# Fitting a nanobody to an isopropylmalate dehydratase subunit

An exposed phenylalanine sits on a strand of the small subunit of 3-isopropylmalate dehydratase from Heliobacterium modesticaldum, beside a methionine and several polar residues. This surface is the target of a nanobody. Every structure and effect described here comes from comparing computed predictions, not from measurement.

Target sequence: MEFTGRVWKFGKDIDTDAIIPARYLNTTSPEELAKHCMEDADPSFPQKVRKGDIIVADKNFGCGSSREHAPIAIKAAGVPCVIAKSFARIFFRNAINIGLPIFECPEAVDGIREGDVVQVNADRGVIFNMTTGQTYTAKALPASMQSIIQAGGLMQYVKTRVAEGK

Starting nanobody: QVQLVETGGGLVQPGGSLRLSCTASGFTVNDYLMNWVRQAPGKGLEWLSGILKGSDITYYADSVKGRFTISRDNAKNTLYLQMNSLQPDDTAVYFCAKLDFSKIPPNSRGYQFDYWGQGTQVTVSS

Predicted starting complex, target first:
């Protein structure tokens, strides 16, 4: 899996309210959630985000209350992956479960600026900044988590196993 | 064999326009991220623009956004760079370059394009 996109850059401690405000959590529609993605962190994001754009953030992305709506909103907004210095543990798990690729790479976060054009090879964990010519390598995900992401999320992964007669 | 040939460079006055062409052989331009880069005298390589494989999605460096336009003609297997509002600091050798991301070494420095053209000189001067 390869992604190319322009970077939206955020700071540390971007919490689940910043990603998807609580006032929108009474819907499960990905399309409705996407309309308000990152609204409280940057009001221009839901207006200007384009399919393929990549979120880059500092430490502790997705902190705060547990909300699977947060990675759903990100994926539905057309963001193919998130790069951060670290992720809150529950956000990390929820992103994997919905099939949103995530990458921990502090060096990439330090070297990527807002508006840079970045490529990501998810299979190799390689991040290339086209704007600067710099390449980074993210932490490897365990093989089981990679399989869930490649299936498009946990529910899709489980459906494959049920079809095989479990 | 893979070959990229740039044409269309030349001498132009400030404010002028040029259109560069890059004809590819040995591969299909639509299958790869295709790029324009330049090297000004005494400077390193500068990435200018890219066009995403299999689509019309384009990207630009801030230094050329709004003045340069990348395009691709798949029938001619040719990449273009339309350059408007040229200024003296646009003087450089311009290259088209093919990127196969599967071949980029991890933790590498600098641009790791597989193939480059020979380049075409653009000189912006009164």
């Amino acid at each position: 899996m390869e992604f190319t996109g322009r970077v939206w850059k955020f700071g540390k401690d971007i919490d689940t309210d910043a990603i998807i405000p609580a006032r929108y959590l009474n819907t499960t529609s990905p399309e409705e959630l996407a309309k308000h993605c990152m609204e409280d962190a940057d009001p221009s994001f839901p207006q200007k985000v384009r399919k393929g754009d990549i979120i880059v953030a500092d430490k502790n992305f997705g902190c705060g209350s547990s909300r699977e709506h947060a990675p759903i909103a990100i994926k539905a907004a057309g963001v193919p992956c998130v790069i951060a210095k670290s992720f809150a543990r529950i956000f990390f798990r929820n992103a994997i479960n919905i099939g949103l690729p995530i990458f921990e790479c502090p060096e990439a976060v330090d070297g990527i600026r807002e508006g840079d054009v970045v490529q990501v090879n998810a299979d190799r964990g390689v991040i290339f900044n086209m704007t600067t010519g710099q390449t980074y390598t993210a932490k490897a995900l365990p093989a089981s988590m990679q399989s869930i992401i490649q299936a498009g999320g946990l529910m899709q992964y489980v459906k494959t196993r049920v079809a095989e007669g479990k | 064999q893979v070959q990229l040939v740039e044409t269309g460079g030349g001498l132009v006055q400030p404010g002028g326009s040029l259109r560069l062409s890059c004809t590819a052989s040995g591969f299909t331009v639509n299958d790869y991220l295709m790029n324009w880069v330049r090297q000004a005298p005494g400077k390193g390589l500068e990435w200018l623009s890219g066009i995403l494989k299999g689509s019309d999605i384009t990207y630009y460096a801030d230094s050329v956004k709004g003045r340069f336009t990348i395009s691709r003609d798949n029938a001619k297997n040719t990449l273009y760079l339309q350059m408007n509002s040229l200024q003296p600091d646009d003087t450089a050798v311009y290259f088209c370059a093919k990127l196969d991301f599967s071949k980029i070494p991890p933790n590498s420095r600098g641009y790791q394009f597989d193939y480059w053209g020979q380049g075409t000189q653009v000189t912006v001067s009164s």

Numbering is sequential along each chain and follows no antibody scheme. Each mutant is made from, and compared with, the template: the best binder so far.

## K to Q at position 103, R to G at position 109

Problem: For binding to the target, is this mutant an upgrade or a downgrade?

Solution: A predicted downgrade, so the template stays. Both CDR3 positions only graze the target, before and after. Binder N107 loses a hydrogen bond to target T137, which binder P106 now touches. Lost positive charge or a looser loop may matter, but the contacts give no clear cause.

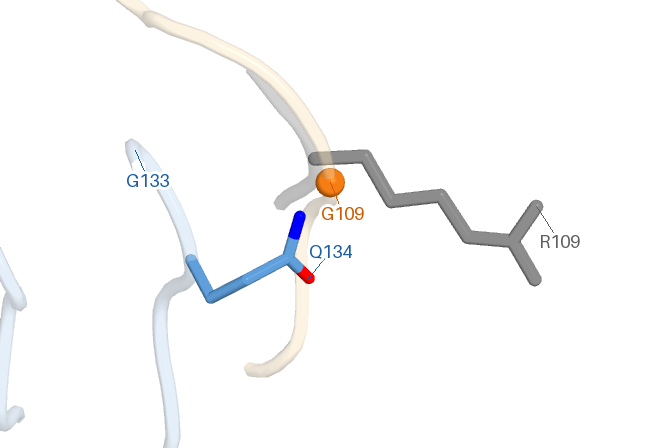
R to G at position 109, with the old side chain gray, the new residue orange, and target G133 and Q134 blue. In every panel, a dashed line is a polar contact in that particular model; the discussion ignores those that don't recur across predictions.

## L to H at position 99, P to E at position 105

Problem: True or false: these edits make the nanobody a weaker binder.

Solution: False; predicted binding barely shifts, and neither edit is kept. In CDR3, H99 preserves leucine's contact with target F128 and hydrogen-bonds to target Q119, while position 105 stays peripheral. Losses elsewhere, including binder Y59's bond to target T4, may offset the gain.

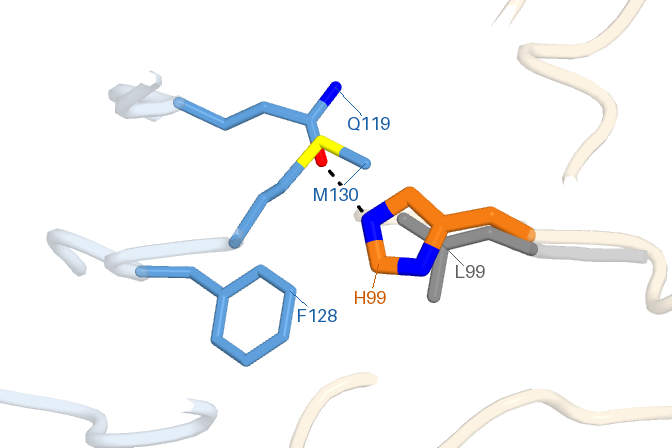
L to H at position 99, with target Q119, F128 and M130.

## Y to Q at position 59, S to Y at position 102

Problem: What is the expected affinity change?

Solution: A large predicted decrease, and the template stands. In CDR2, Y59 rests on target T4, G5 and V117, whereas CDR3's S102 hardly reaches the target. Losing the ring at 59 is a plausible cause, but the mutant cannot be placed reliably.

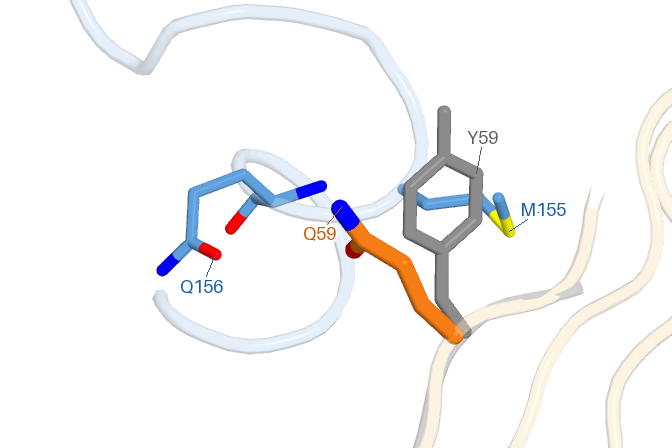
Y to Q at position 59, with the old binder laid onto the new pose and target M155 and Q156 drawn.

## I to W at position 104, S to Y at position 108

Problem: Is this mutant predicted to strengthen or weaken binding?

Solution: Neither; predicted binding stays about the same, and the template remains. Both CDR3 positions keep their backbone hydrogen bonds, 104 to target R124 and 108 to target T135. Such bonds need no particular side chain, which may explain the tolerance for bulk.

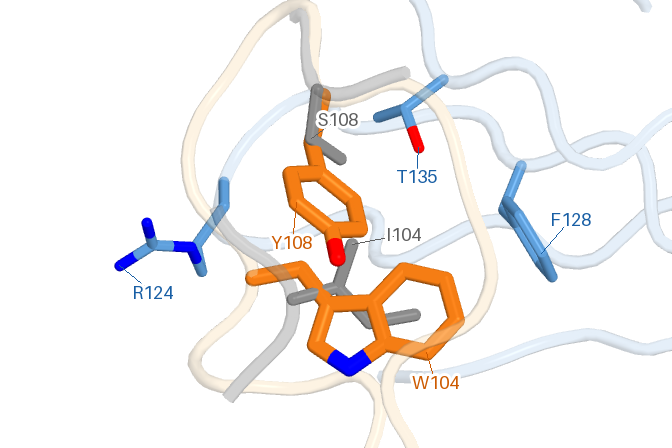
I to W at position 104 and S to Y at position 108, with target R124, F128 and T135.

## N to G at position 107, S to G at position 108

Problem: Are these edits likely to harm binding?

Solution: No, they are predicted to be neutral and are not kept. CDR3 loses N107's hydrogen bonds to target T137, but G108 still pairs with the backbone of target T135. The two polar side chains appear dispensable.

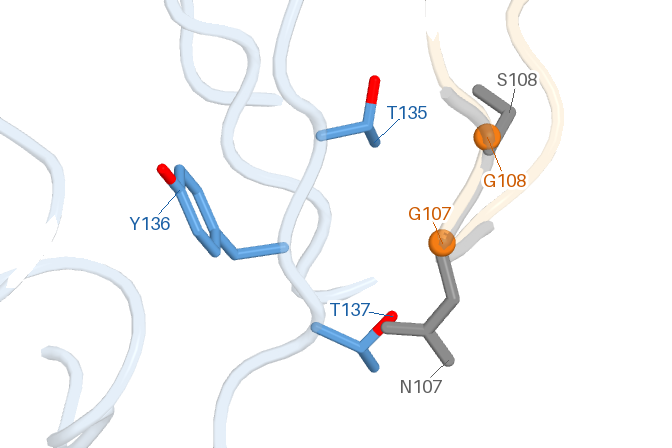
N to G at position 107 and S to G at position 108, with target T135, Y136 and T137.

## Y to W at position 59, P to Y at position 106

Problem: Does this mutant upgrade or downgrade binding?

Solution: It is a large predicted downgrade and is discarded. No trustworthy pose emerges. Tryptophan may fit poorly where Y59 meets target T4, G5 and V117, or CDR3 may need P106's rigidity despite its scant contact.

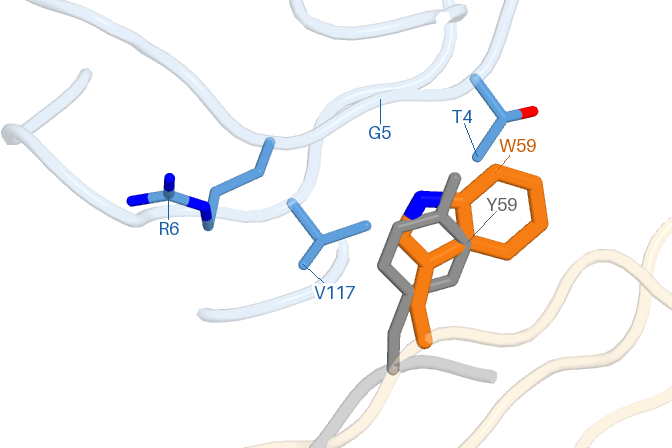
Y to W at position 59, with target T4, G5, R6 and V117.

## L to H at position 52, Y to I at position 59

Problem: True or false: these CDR2 edits weaken binding.

Solution: False; predicted binding hardly moves, so the template stays. Binder I59 gives up tyrosine's hold on target T4 and G5 but lies against target V117 and M130. Binder H52 adds a hydrogen bond to target T4, which leucine only touches, possibly compensating.

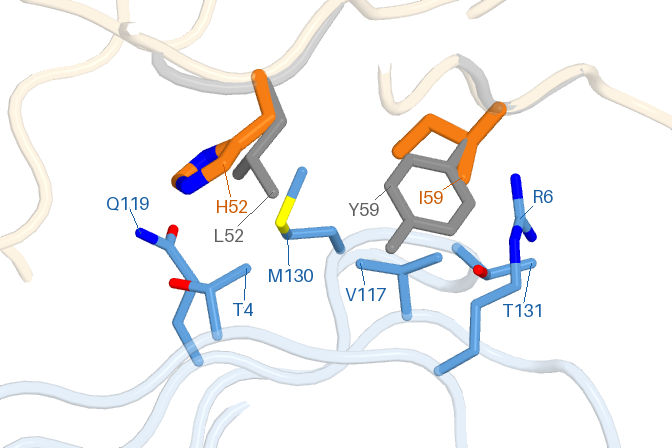
L to H at position 52 and Y to I at position 59, with the old binder laid onto the new pose beside target T4, V117 and M130.

## N to L at position 35, G to F at position 110

Problem: What change in affinity is expected?

Solution: A large predicted decrease, so both edits are dropped. CDR1's N35 only brushes target M130, while CDR3's G110 pairs backbone to backbone with target G133. That close approach may leave no room for a ring, though the mutant has no reliable pose to confirm it.

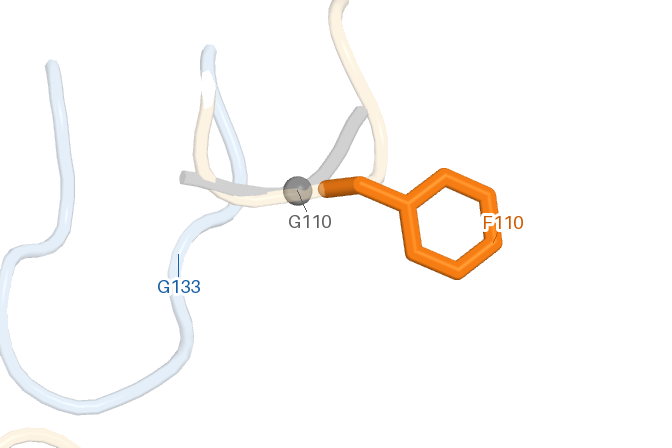
G to F at position 110, with target G133.

## S to Y at position 102, S to L at position 108

Problem: Are these CDR3 edits predicted to strengthen or weaken binding?

Solution: They are predicted to weaken it slightly and are not kept. Binder Y102 reaches beyond serine to hydrogen-bond with target M1 and D123. However, L108 retains only part of serine's bonding to target T135, and binder L33 and L99 lose contact with target M130 and F128, respectively. The new polar bonds may not repay that lost packing.

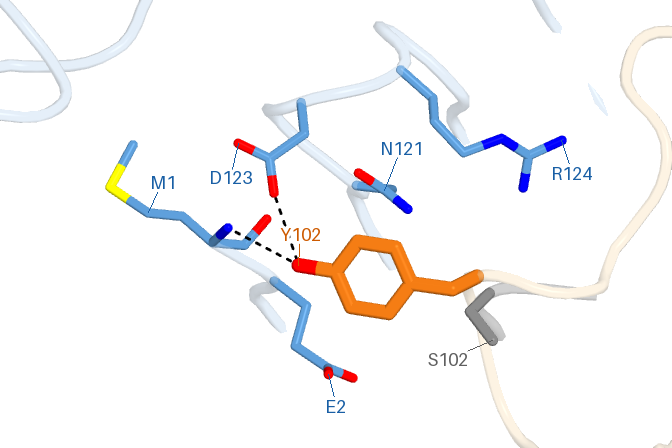
S to Y at position 102, with target M1, N121 and D123.

## N to F at position 35, I to V at position 104

Problem: Is this pair likely to be harmful to binding?

Solution: No, the prediction is neutral, and the template stands. Binder F35 gains packing against target F128 and M130. The shorter V104 keeps its backbone bond to target R124 but loses packing against target F128 and T135, so the edits may cancel.

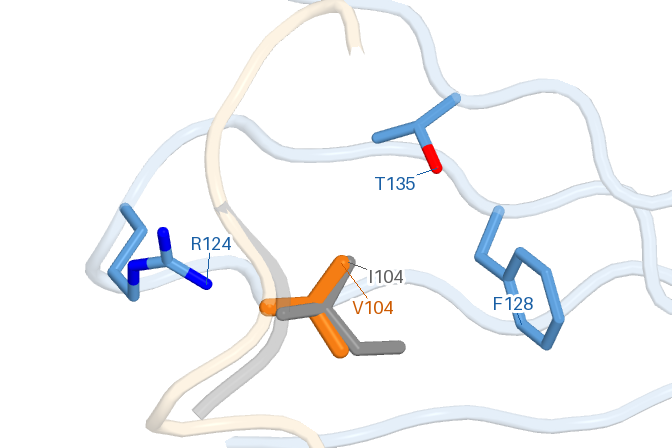
I to V at position 104, with target R124, F128 and T135.

## F to L at position 101, N to Y at position 107

Problem: For binding, is this mutant an upgrade or a downgrade?

Solution: A large predicted downgrade, so it is discarded. Binder F101 spans a broad target patch including Q119, V126 and F128, and binder N107 bonds to target T137. Leucine may fit that patch badly, or tyrosine may disturb CDR3; without a dependable pose, the cause stays open.

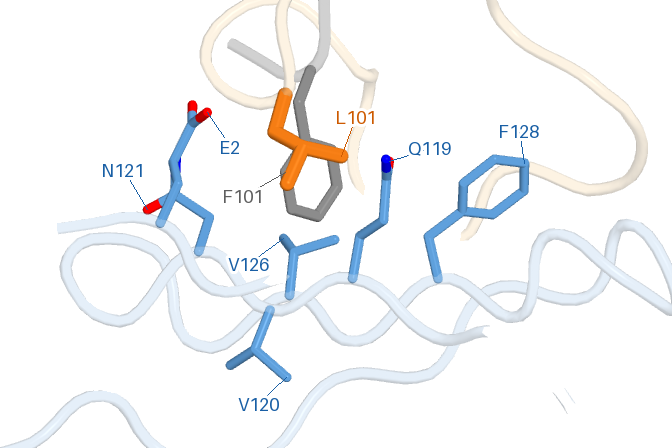
F to L at position 101, with target E2, Q119, V126 and F128.

## L to Q at position 52, P to T at position 105

Problem: True or false: this mutant is a weaker binder.

Solution: False, it is predicted to be stronger and becomes the template. The contacts do not explain why. Binder Q52 touches target T4 less than leucine does, and T105 remains peripheral. Binder K65 sheds a like-charge encounter with target R6, but binder F101 loses its backbone bond to target R124.

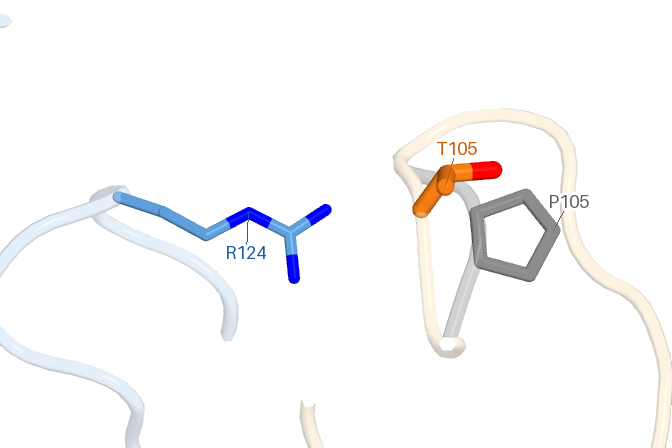
P to T at position 105, with target R124.

## L to F at position 99, F to I at position 101

Problem: What is the expected affinity change for this mutant?

Solution: A predicted increase, and both edits enter the template. Where L99 meets only target Q119, F99 also covers target F128 and M130. Binder I101 keeps target E2 and Q119, adds V120, N121 and V126, and restores the backbone bond to R124. Together they seem to fit the nonpolar surface better.

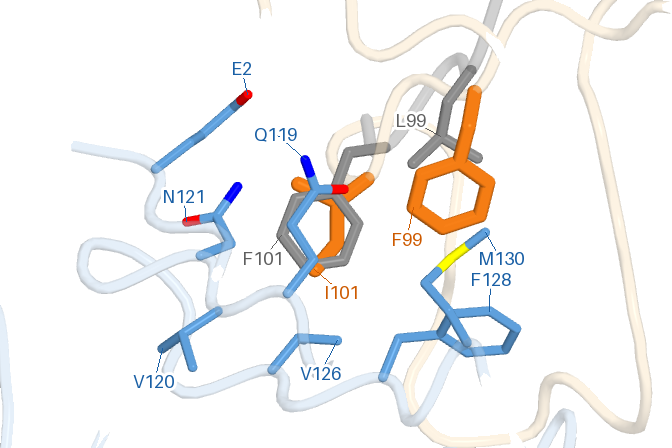
L to F at position 99 and F to I at position 101, with target Q119, V126, F128 and M130.

## L to F at position 33, I to V at position 104

Problem: Is this pair predicted to strengthen or weaken binding?

Solution: It is predicted to strengthen it and joins the template. In CDR1, F33 adds target Q119 to leucine's contacts with target T4 and M130, while V104 preserves isoleucine's contacts. Binder K53 regains a salt bridge with target E2. The broader ring may be responsible, though it is not tested alone.

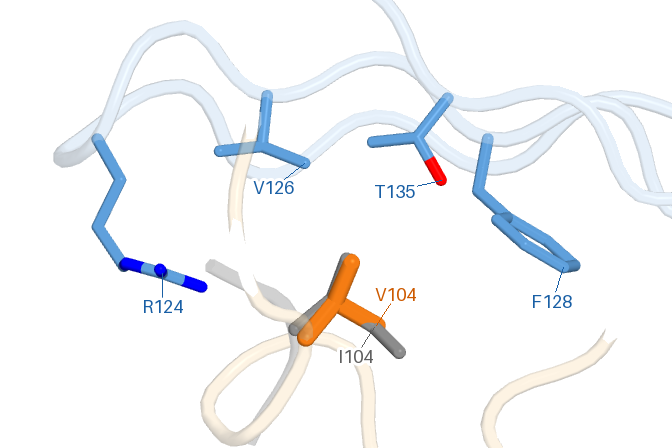
I to V at position 104, with target R124, V126, F128 and T135.

## I to M at position 101, Y to F at position 111

Problem: Are these CDR3 edits likely to hurt binding?

Solution: No, they are expected to be neutral, and the template stays. Binder M101 keeps isoleucine's contacts and adds target F128. Binder F111 loses tyrosine's hydrogen bonds to the backbone of target M130, T131 and G133, along with some packing. A gain may mask a loss.

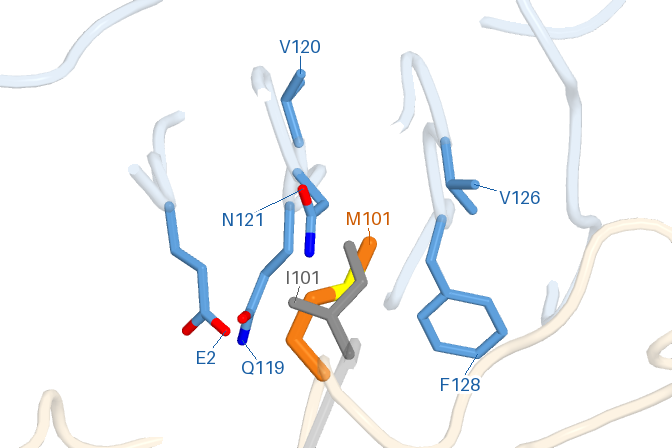
I to M at position 101, with target E2, Q119, V126 and F128.

## F to L at position 33, F to N at position 99

Problem: Is this mutant a binding upgrade or a downgrade?

Solution: A predicted downgrade, so neither edit is kept. Binder L33 no longer reaches target Q119. Binder N99 hydrogen-bonds to that residue but leaves target F128 and M130. A small polar group seems a poor substitute for a ring here.

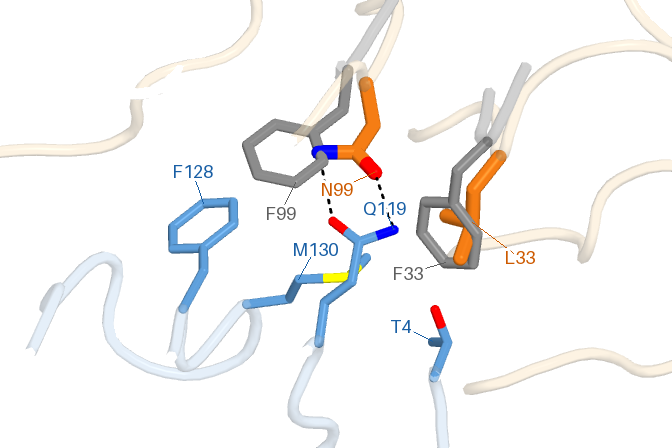
F to L at position 33 and F to N at position 99, with target T4, Q119, F128 and M130.

## What this target wants

The best design carries F33, Q52, F99, I101, V104 and T105. It is predicted to bind far better than the start, with a confidently modelled interface.

Final nanobody: QVQLVETGGGLVQPGGSLRLSCTASGFTVNDYFMNWVRQAPGKGLEWLSGIQKGSDITYYADSVKGRFTISRDNAKNTLYLQMNSLQPDDTAVYFCAKFDISKVTPNSRGYQFDYWGQGTQVTVSS

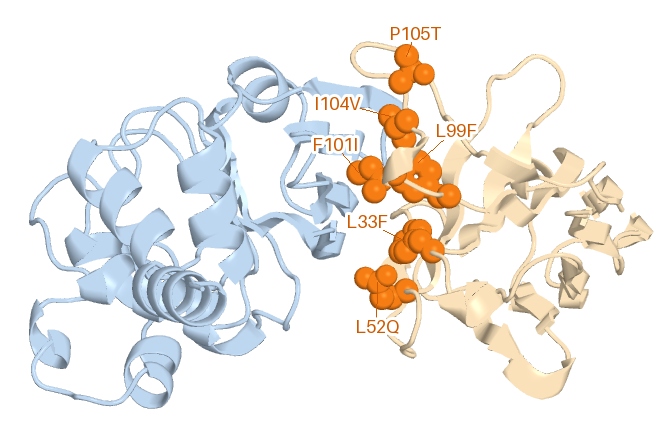
The final complex, with the target pale blue, the binder pale orange, and side chains that differ from the start as orange spheres.

The predictions favor hydrophobic cover over target Q119, V126, F128 and M130, supplied by aromatic rings at binder positions 33 and 99 and isoleucine, or perhaps methionine, at 101. Binder W47 and Y59 cover target V117, while binder Q52 and K53 offer polar partners to target T4 and E2. In CDR3, V104 and G110 bond through their backbones to target R124 and G133, and Y111 lies along the target's 130–132 loop.

Binder positions 104 and 108 accept varied side chains, and extra hydrogen bonds do not reliably help. With the caution that every edit comes paired, the predictions favor avoiding glutamine or tryptophan at 59, asparagine at 99, leucine at 101 and bulk at 110.